Side-chain requirements of a minibinder against a basic helical site

A surface that mixes positive charge with exposed hydrocarbon poses a chemical problem: its partner must cover the nonpolar groups without stranding the charged ones away from water. The site considered here, on the protein 7458_t:CDS:1 from Ambispora, is of this kind, with lysines and arginines set among aliphatic and aromatic residues on helices. All structures and binding outcomes below are computed predictions, and none has been measured experimentally.

The target sequence, possibly one domain of the protein, is: MKTSNENKTNRKAWTNQEDDQLRQLFSMHKRKWRVIACAMKSGRTDKQVRDRWVHHLDRNINLSPLSPIEKKIIVEKCRTIGHKWAEIAKCLPVSGRTPLMIRNYWHSQNRQAFHRIRERMSVSILLN

The starting 64-residue binder is: SQRQFVKQLVQILREEVEAHKAEGKGDIMLQPLANVLKMMEPKLSPENFAELRREVAKLSREAQ

The binder's first helix lies along the target from Arg116 to Ile125, and its second meets target Val75, Arg79 and Phe114, among others. A loop joins these helices. Each design is compared with the baseline, the best design up to that point, and its substitutions are carried forward only where stated.

1. Binding is evaluated for Lys25 to Ile with Gln31 to Pro, which together are predicted to help. In the binder's loop, Lys25 only grazes target Tyr105 and Gln109, whereas Ile25 rests against Lys71, Lys72 and Val75. In the second helix, Pro31 turns a marginal contact with target Asn110 into packing against Asn110 and Trp106. The backbone of binder Ile28 gains a hydrogen bond to Asn110, while binder Glu16 loses its packing against Arg116. Added nonpolar contact and less charge repulsion may both contribute, but the credit cannot be divided. Both substitutions enter the baseline.

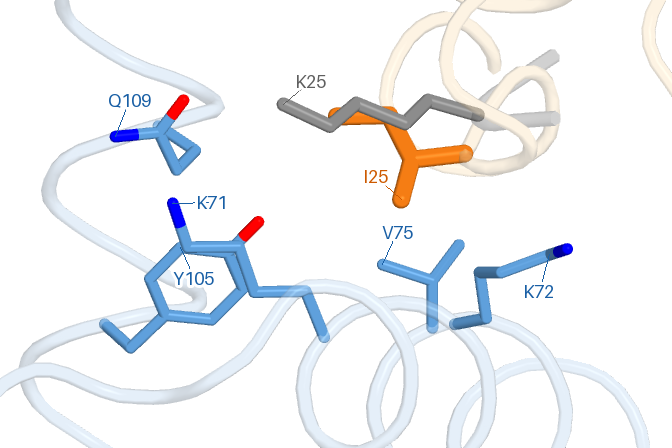
Lys25 to Ile near target Lys71, Lys72, Val75, Tyr105 and Gln109, with the old side chain gray, the new one orange and target residues blue. Only one of the repeated predictions is pictured each time, with dashes for its possible hydrogen bonds; the text goes by what most predictions agree on, which may be fewer bonds.

2. With Gly24 to Pro in place, the binder is expected to bind far worse. The loop glycine scarcely reaches target Lys72, and the variant has no reliably modelled placement. Glycine permits backbone angles closed to other residues, which this loop may need.

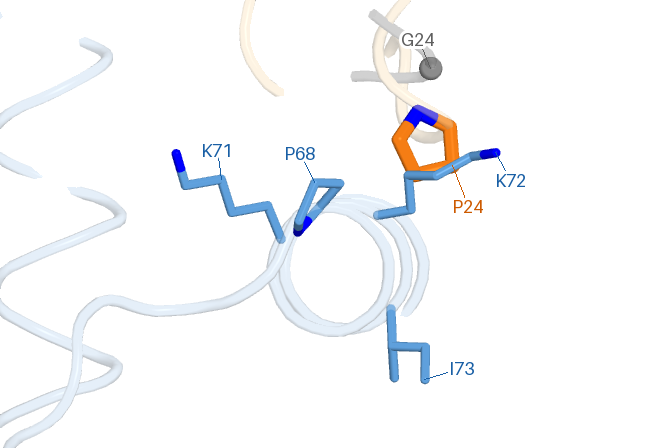
Gly24 to Pro, laid onto the earlier design's pose, near target Pro68, Lys71, Lys72 and Ile73.

3. Incorporating Glu16 to Tyr and Ile25 to Asp is predicted to reduce affinity sharply, and no dependable complex emerges. The pair removes the carboxylate that forms salt bridges with target Arg116 and Arg120, and replaces the hydrocarbon against Lys71, Lys72 and Val75 with a charge. Either change could be responsible.

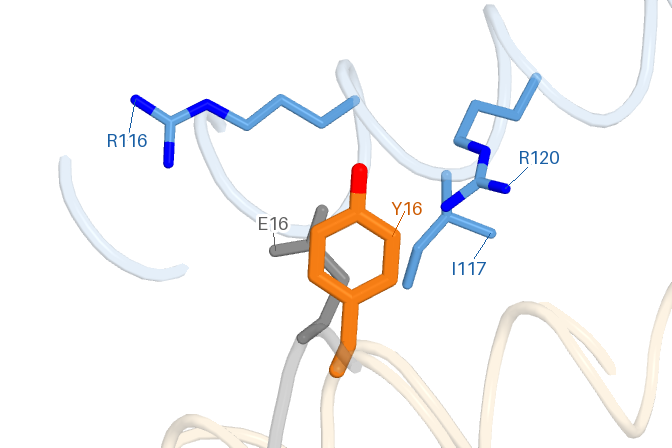
Glu16 to Tyr beside target Arg116, Ile117 and Arg120.

4. The His20 to Tyr variant probably binds more strongly, according to the prediction. In the first helix, His20 hydrogen-bonds to target Arg116; Tyr20 instead packs against Ala113. Binder Glu16 recovers its packing against Arg116, although binder Val36 loses contact with Ile117. Covering the small, nonpolar alanine seems worth more than the hydrogen bond. Tyr20 joins the baseline.

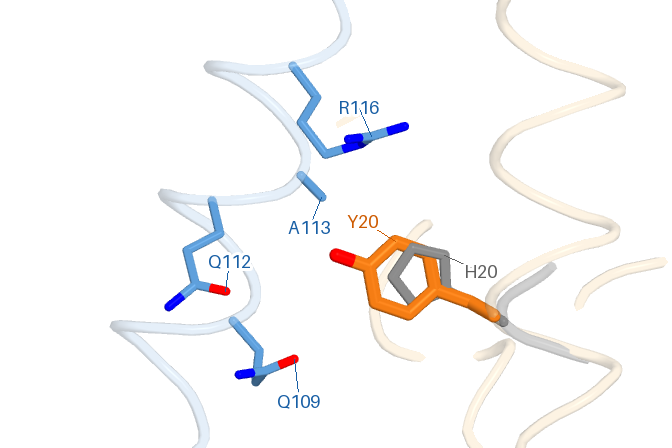
His20 to Tyr near target Gln109, Gln112, Ala113 and Arg116.

5. Binding is evaluated for Tyr20 to Trp, which is predicted to hurt it greatly. The indole keeps the contact with target Ala113 and adds Arg116, and binder Met29 reaches Ile117. However, binder Ile25 loses Lys71 and binder Asp27 no longer packs against Val75. The larger ring may unsettle the neighboring loop.

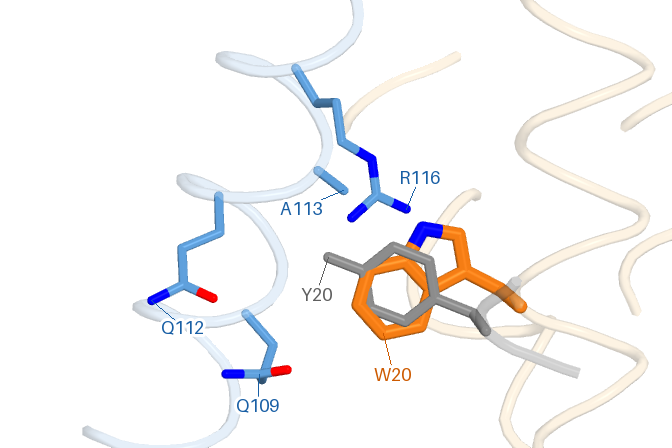
Tyr20 to Trp near target Gln109, Gln112, Ala113 and Arg116.

6. With Ile25 to Phe and Ile28 to Leu in place, predicted binding is far worse. Phe25 still meets target Lys71, Lys72 and Val75. Leu28, in the second helix, retains Val75, Trp106 and Gln109 and makes a backbone hydrogen bond to Asn110, while binder Val36 regains Ile117. These contacts do not explain the decline; side-chain shape may matter at either position.

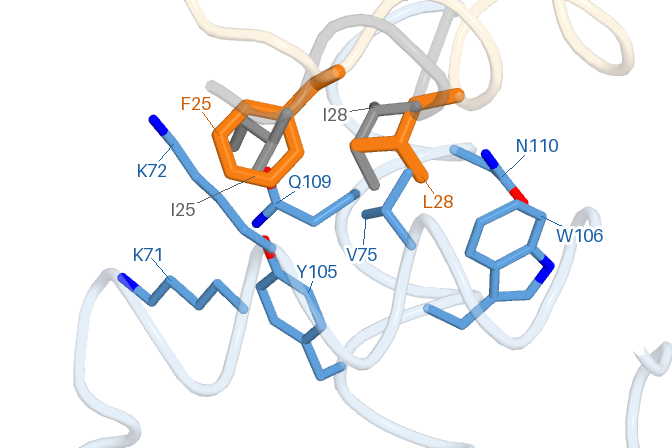
Ile25 to Phe and Ile28 to Leu among target Lys71, Lys72, Val75, Trp106, Gln109 and Asn110.

7. Incorporating Asp27 to Gly is predicted to boost affinity. Near the start of the second helix, Asp27 packs against target Val75 and Arg79 and forms a salt bridge with the latter, whereas glycine merely brushes Val75 and Trp106. Lost contacts do not account for a gain, but holding a carboxylate against valine may cost more in desolvation than the salt bridge repays. Gly27 is carried into the baseline.

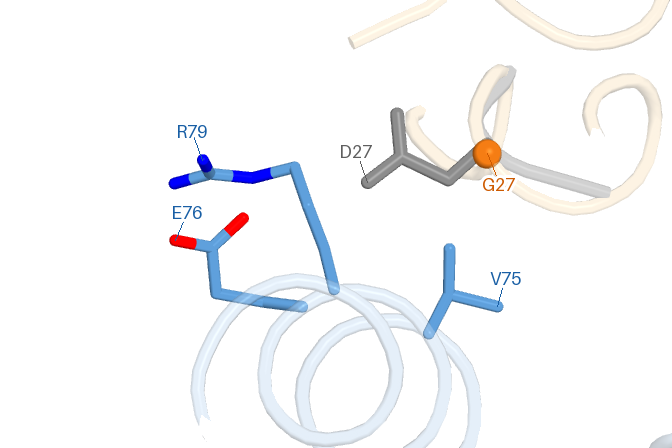
Asp27 to Gly near target Val75, Glu76 and Arg79.

8. The variant with Ile25 to Val and Val36 to Glu probably binds much less strongly, the prediction giving no trustworthy arrangement. Valine shortens the side chain facing target Lys71, Lys72 and Val75. Glutamate brings charge to a second-helix position that packs against target Phe114 and Ile117. Burying that charge is a likely penalty, though its effect is not isolated.

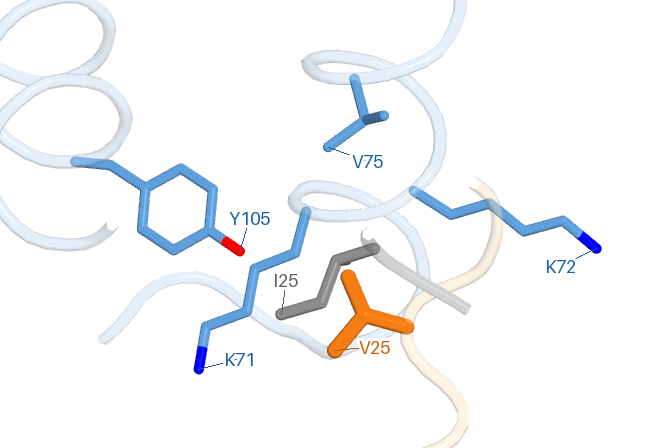
Ile25 to Val near target Lys71, Lys72, Val75 and Tyr105.

9. Binding is evaluated for Gly24 to Tyr with Met40 to Phe, which are predicted to hurt it severely. In the baseline, Gly24 hardly meets target Lys72, and Met40, in the second helix, only skims Met121. The variant cannot be placed with confidence, so contacts do not show which ring is poorly accommodated.

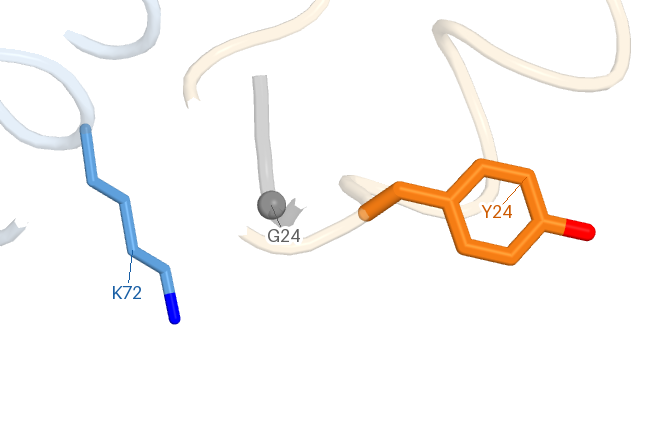
Gly24 to Tyr beside target Lys72.

10. With Ile25 to Met in place, the binder is expected to bind worse. Methionine meets the same target residues, Lys71, Lys72 and Val75, so the contacts offer no explanation. Its flexible, unbranched chain may fit this patch less snugly than isoleucine does.

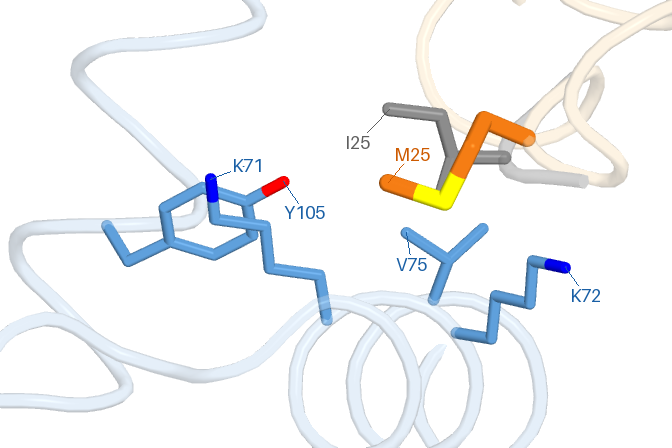
Ile25 to Met near target Lys71, Lys72, Val75 and Tyr105.

11. Incorporating Glu16 to Trp is predicted to reduce affinity steeply, leaving no credible bound structure. Glu16 both packs against target Arg116 and pairs with the charges of Arg116 and Arg120. A bulky, neutral ring cannot form these salt bridges, which suggests a need for the acid and is consistent with design 3.

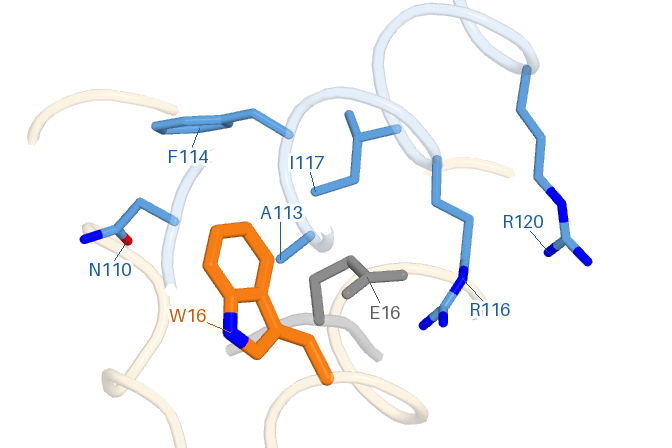
Glu16 to Trp near target Ala113, Phe114, Arg116, Ile117 and Arg120.

12. The variant with Leu9 to Ala and Glu23 to Arg, both in the first helix, probably binds about as strongly in the model. Ala9 preserves the contact with target Met121. Glu23 is barely in reach of target Lys72, while Arg23 brings a like charge near Lys71. Binder Met29 and Met40 gain packing against Ile117 and Met121, respectively, so small gains and losses may cancel. The baseline is unchanged.

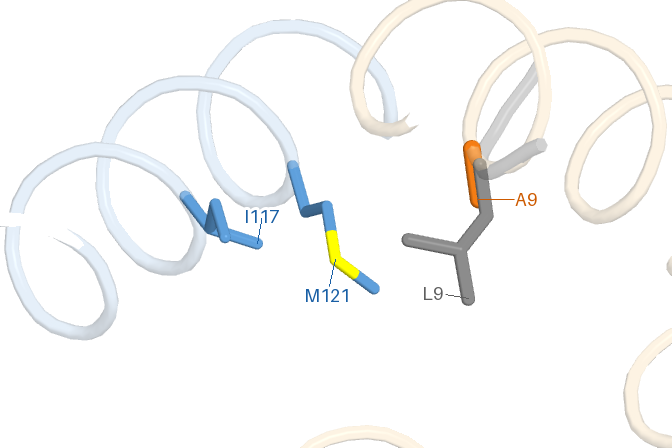
Leu9 to Ala beside target Ile117 and Met121.

13. Binding is evaluated for Pro31 to Phe, which is predicted to hurt it. Proline sits against target Trp106 and Asn110; phenylalanine keeps Trp106 but exchanges Asn110 for His83. The compact proline ring may fit this spot better, or may help shape the early part of the second helix.

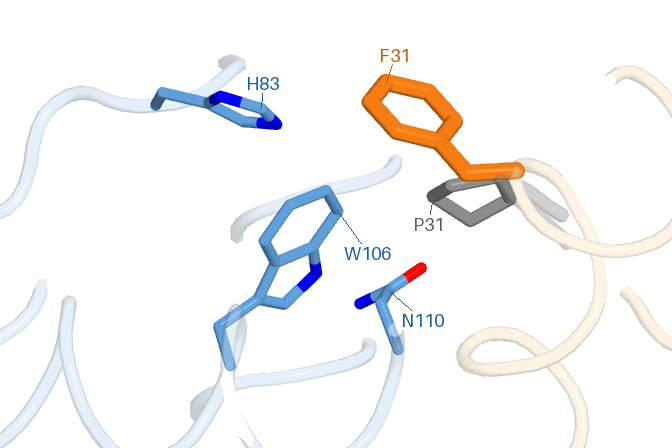
Pro31 to Phe near target His83, Trp106 and Asn110.

14. With Gly24 to Tyr alone in place, the binder is expected to bind far worse, and its position on the target is uncertain. This substitution therefore suffices for a decline like that of design 9. Since glycine has so little contact with target Lys72, and proline also fares badly, the requirement is probably one of loop geometry or space.

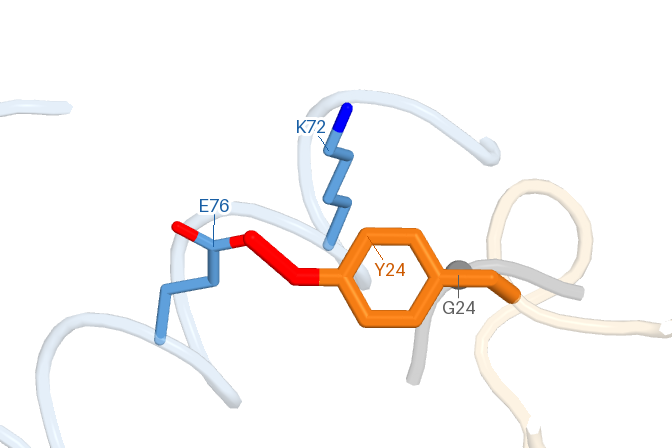
Gly24 to Tyr near target Lys72 and Glu76.

15. Incorporating Ile28 to Gln and Gln64 to Glu is predicted to reduce affinity greatly. Gln28 retains target Val75, Trp106 and Gln109, adds packing against Tyr105, and hydrogen-bonds to Tyr105, Asn110 and the Trp106 backbone. At the binder's C-terminus, Gln64 rests against target Arg79, but Glu64 finds no stable partner. Binder Tyr20 also loses Ala113. The new hydrogen bonds may not repay burying an amide, although the substitutions cannot be judged separately.

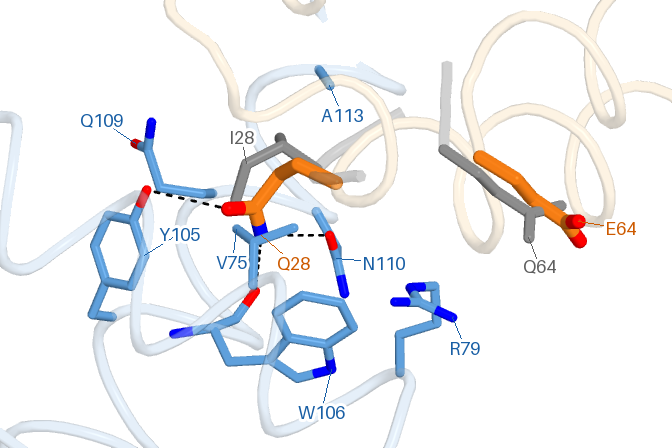
Ile28 to Gln and Gln64 to Glu with target Val75, Arg79, Tyr105, Trp106, Gln109 and Asn110.

16. The Leu13 to Trp variant probably binds much less strongly, as modelled. Like leucine, this first-helix tryptophan meets target Ile117, but the binder shifts. Its Met29 gains Trp106, Gln109 and Asn110, while its Phe5 loses Met121, Tyr20 loses Ala113 and Ile25 loses Lys71. The indole appears too large to fit without displacing contacts across the interface.

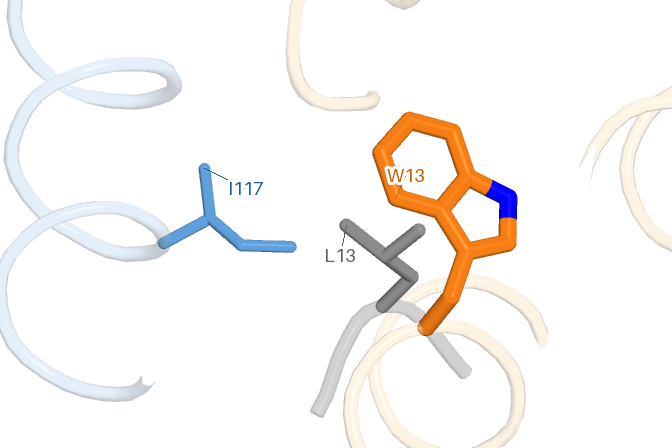
Leu13 to Trp beside target Ile117.

17. Binding is evaluated for Gly27 to Tyr, which is predicted neither to help nor to hurt appreciably. Where glycine makes only glancing contact, tyrosine lies against target Val75, Cys78, Arg79 and Trp106. As such different neutral residues perform alike, the gain in design 7 probably reflects removal of the aspartate. The baseline keeps Gly27.

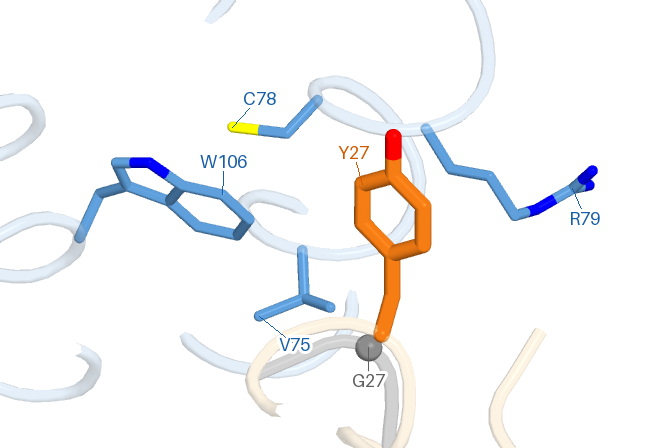
Gly27 to Tyr near target Val75, Cys78, Arg79 and Trp106.

18. With Gln8 to Phe in place, the binder is expected to bind about the same. In the first helix, Gln8 hydrogen-bonds to target Ser124 and Asn128, whereas phenylalanine only grazes Arg120 and Met121; binder Ile12 gains contact with Ile117. The hydrogen bonds seem dispensable, perhaps because water can replace them. Gln8 stays in the baseline.

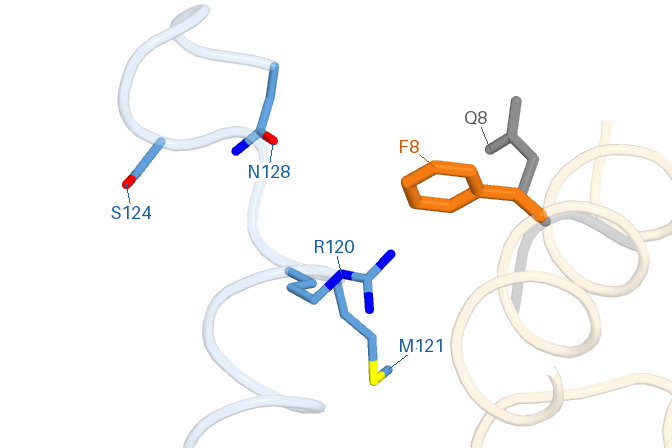
Gln8 to Phe near target Arg120, Met121, Ser124 and Asn128.

19. Incorporating Ile25 to Leu and Pro31 to Leu is predicted to reduce affinity. Leu25 keeps target Lys71, Lys72 and Val75, while Leu31 retains Asn110 but loses Trp106. Either the altered branching at position 25 or the lost ring at position 31 could contribute.

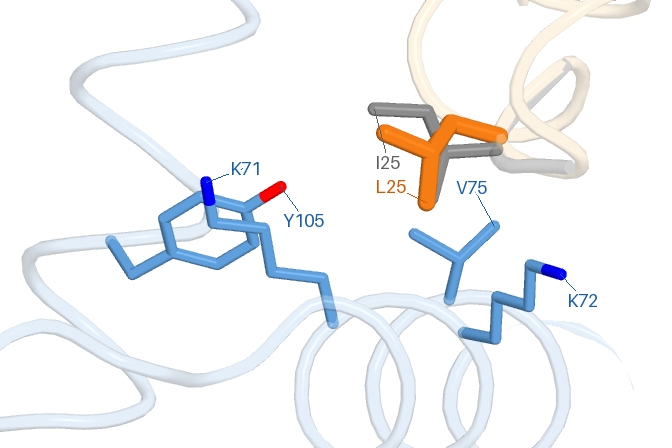
Ile25 to Leu near target Lys71, Lys72, Val75 and Tyr105.

The best overall is design 7, which carries His20 to Tyr, Lys25 to Ile, Asp27 to Gly and Gln31 to Pro. It is predicted to bind far better than the starting binder, and its interface is modelled with confidence.

Its sequence is: SQRQFVKQLVQILREEVEAYKAEGIGGIMLPPLANVLKMMEPKLSPENFAELRREVAKLSREAQ

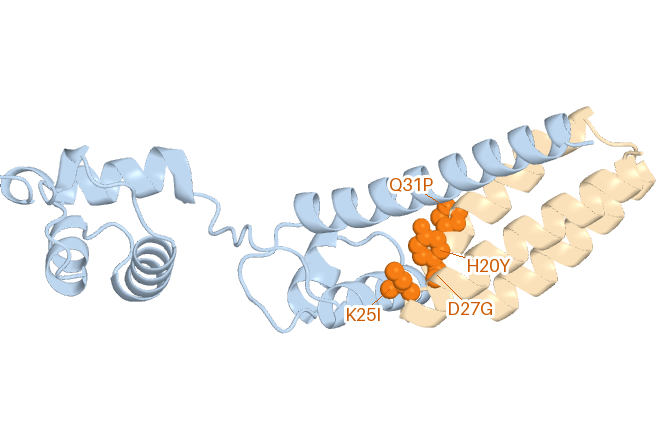
The whole final complex, with the target pale blue, the binder pale orange and side chains that differ from the start as orange spheres.

The predictions favor a largely nonpolar binding face with carefully placed acids. In the binder's first helix, Glu15 and Glu16 pair with target Arg120, and Glu16 also with Arg116. Binder Phe5, Leu9 and Leu13 cover Ile125, Met121 and Ile117, while Tyr20 covers Ala113. Around the loop, the favored residues are Gly24 for the turn, Ile25 against target Lys71, Lys72 and Val75, Ile28 against Val75, Trp106 and Gln109, and Pro31 against Trp106 and Asn110. Binder Pro32, Asn35, Val36 and Met39 then cover target Phe114. The support for Ile28 and Val36 comes only from paired substitutions, and several other contacts are untested.

Binder position 8 accepts glutamine or phenylalanine, and position 27 accepts glycine or tyrosine, with aspartate less favored despite its salt bridge. The predictions argue against tryptophan at positions 13, 16 and 20, against replacing Gly24, Ile25 or Pro31, and, more tentatively, against polar side chains at positions 28 and 36. On this target they favor side chains of fitting size and shape over those that simply add contacts.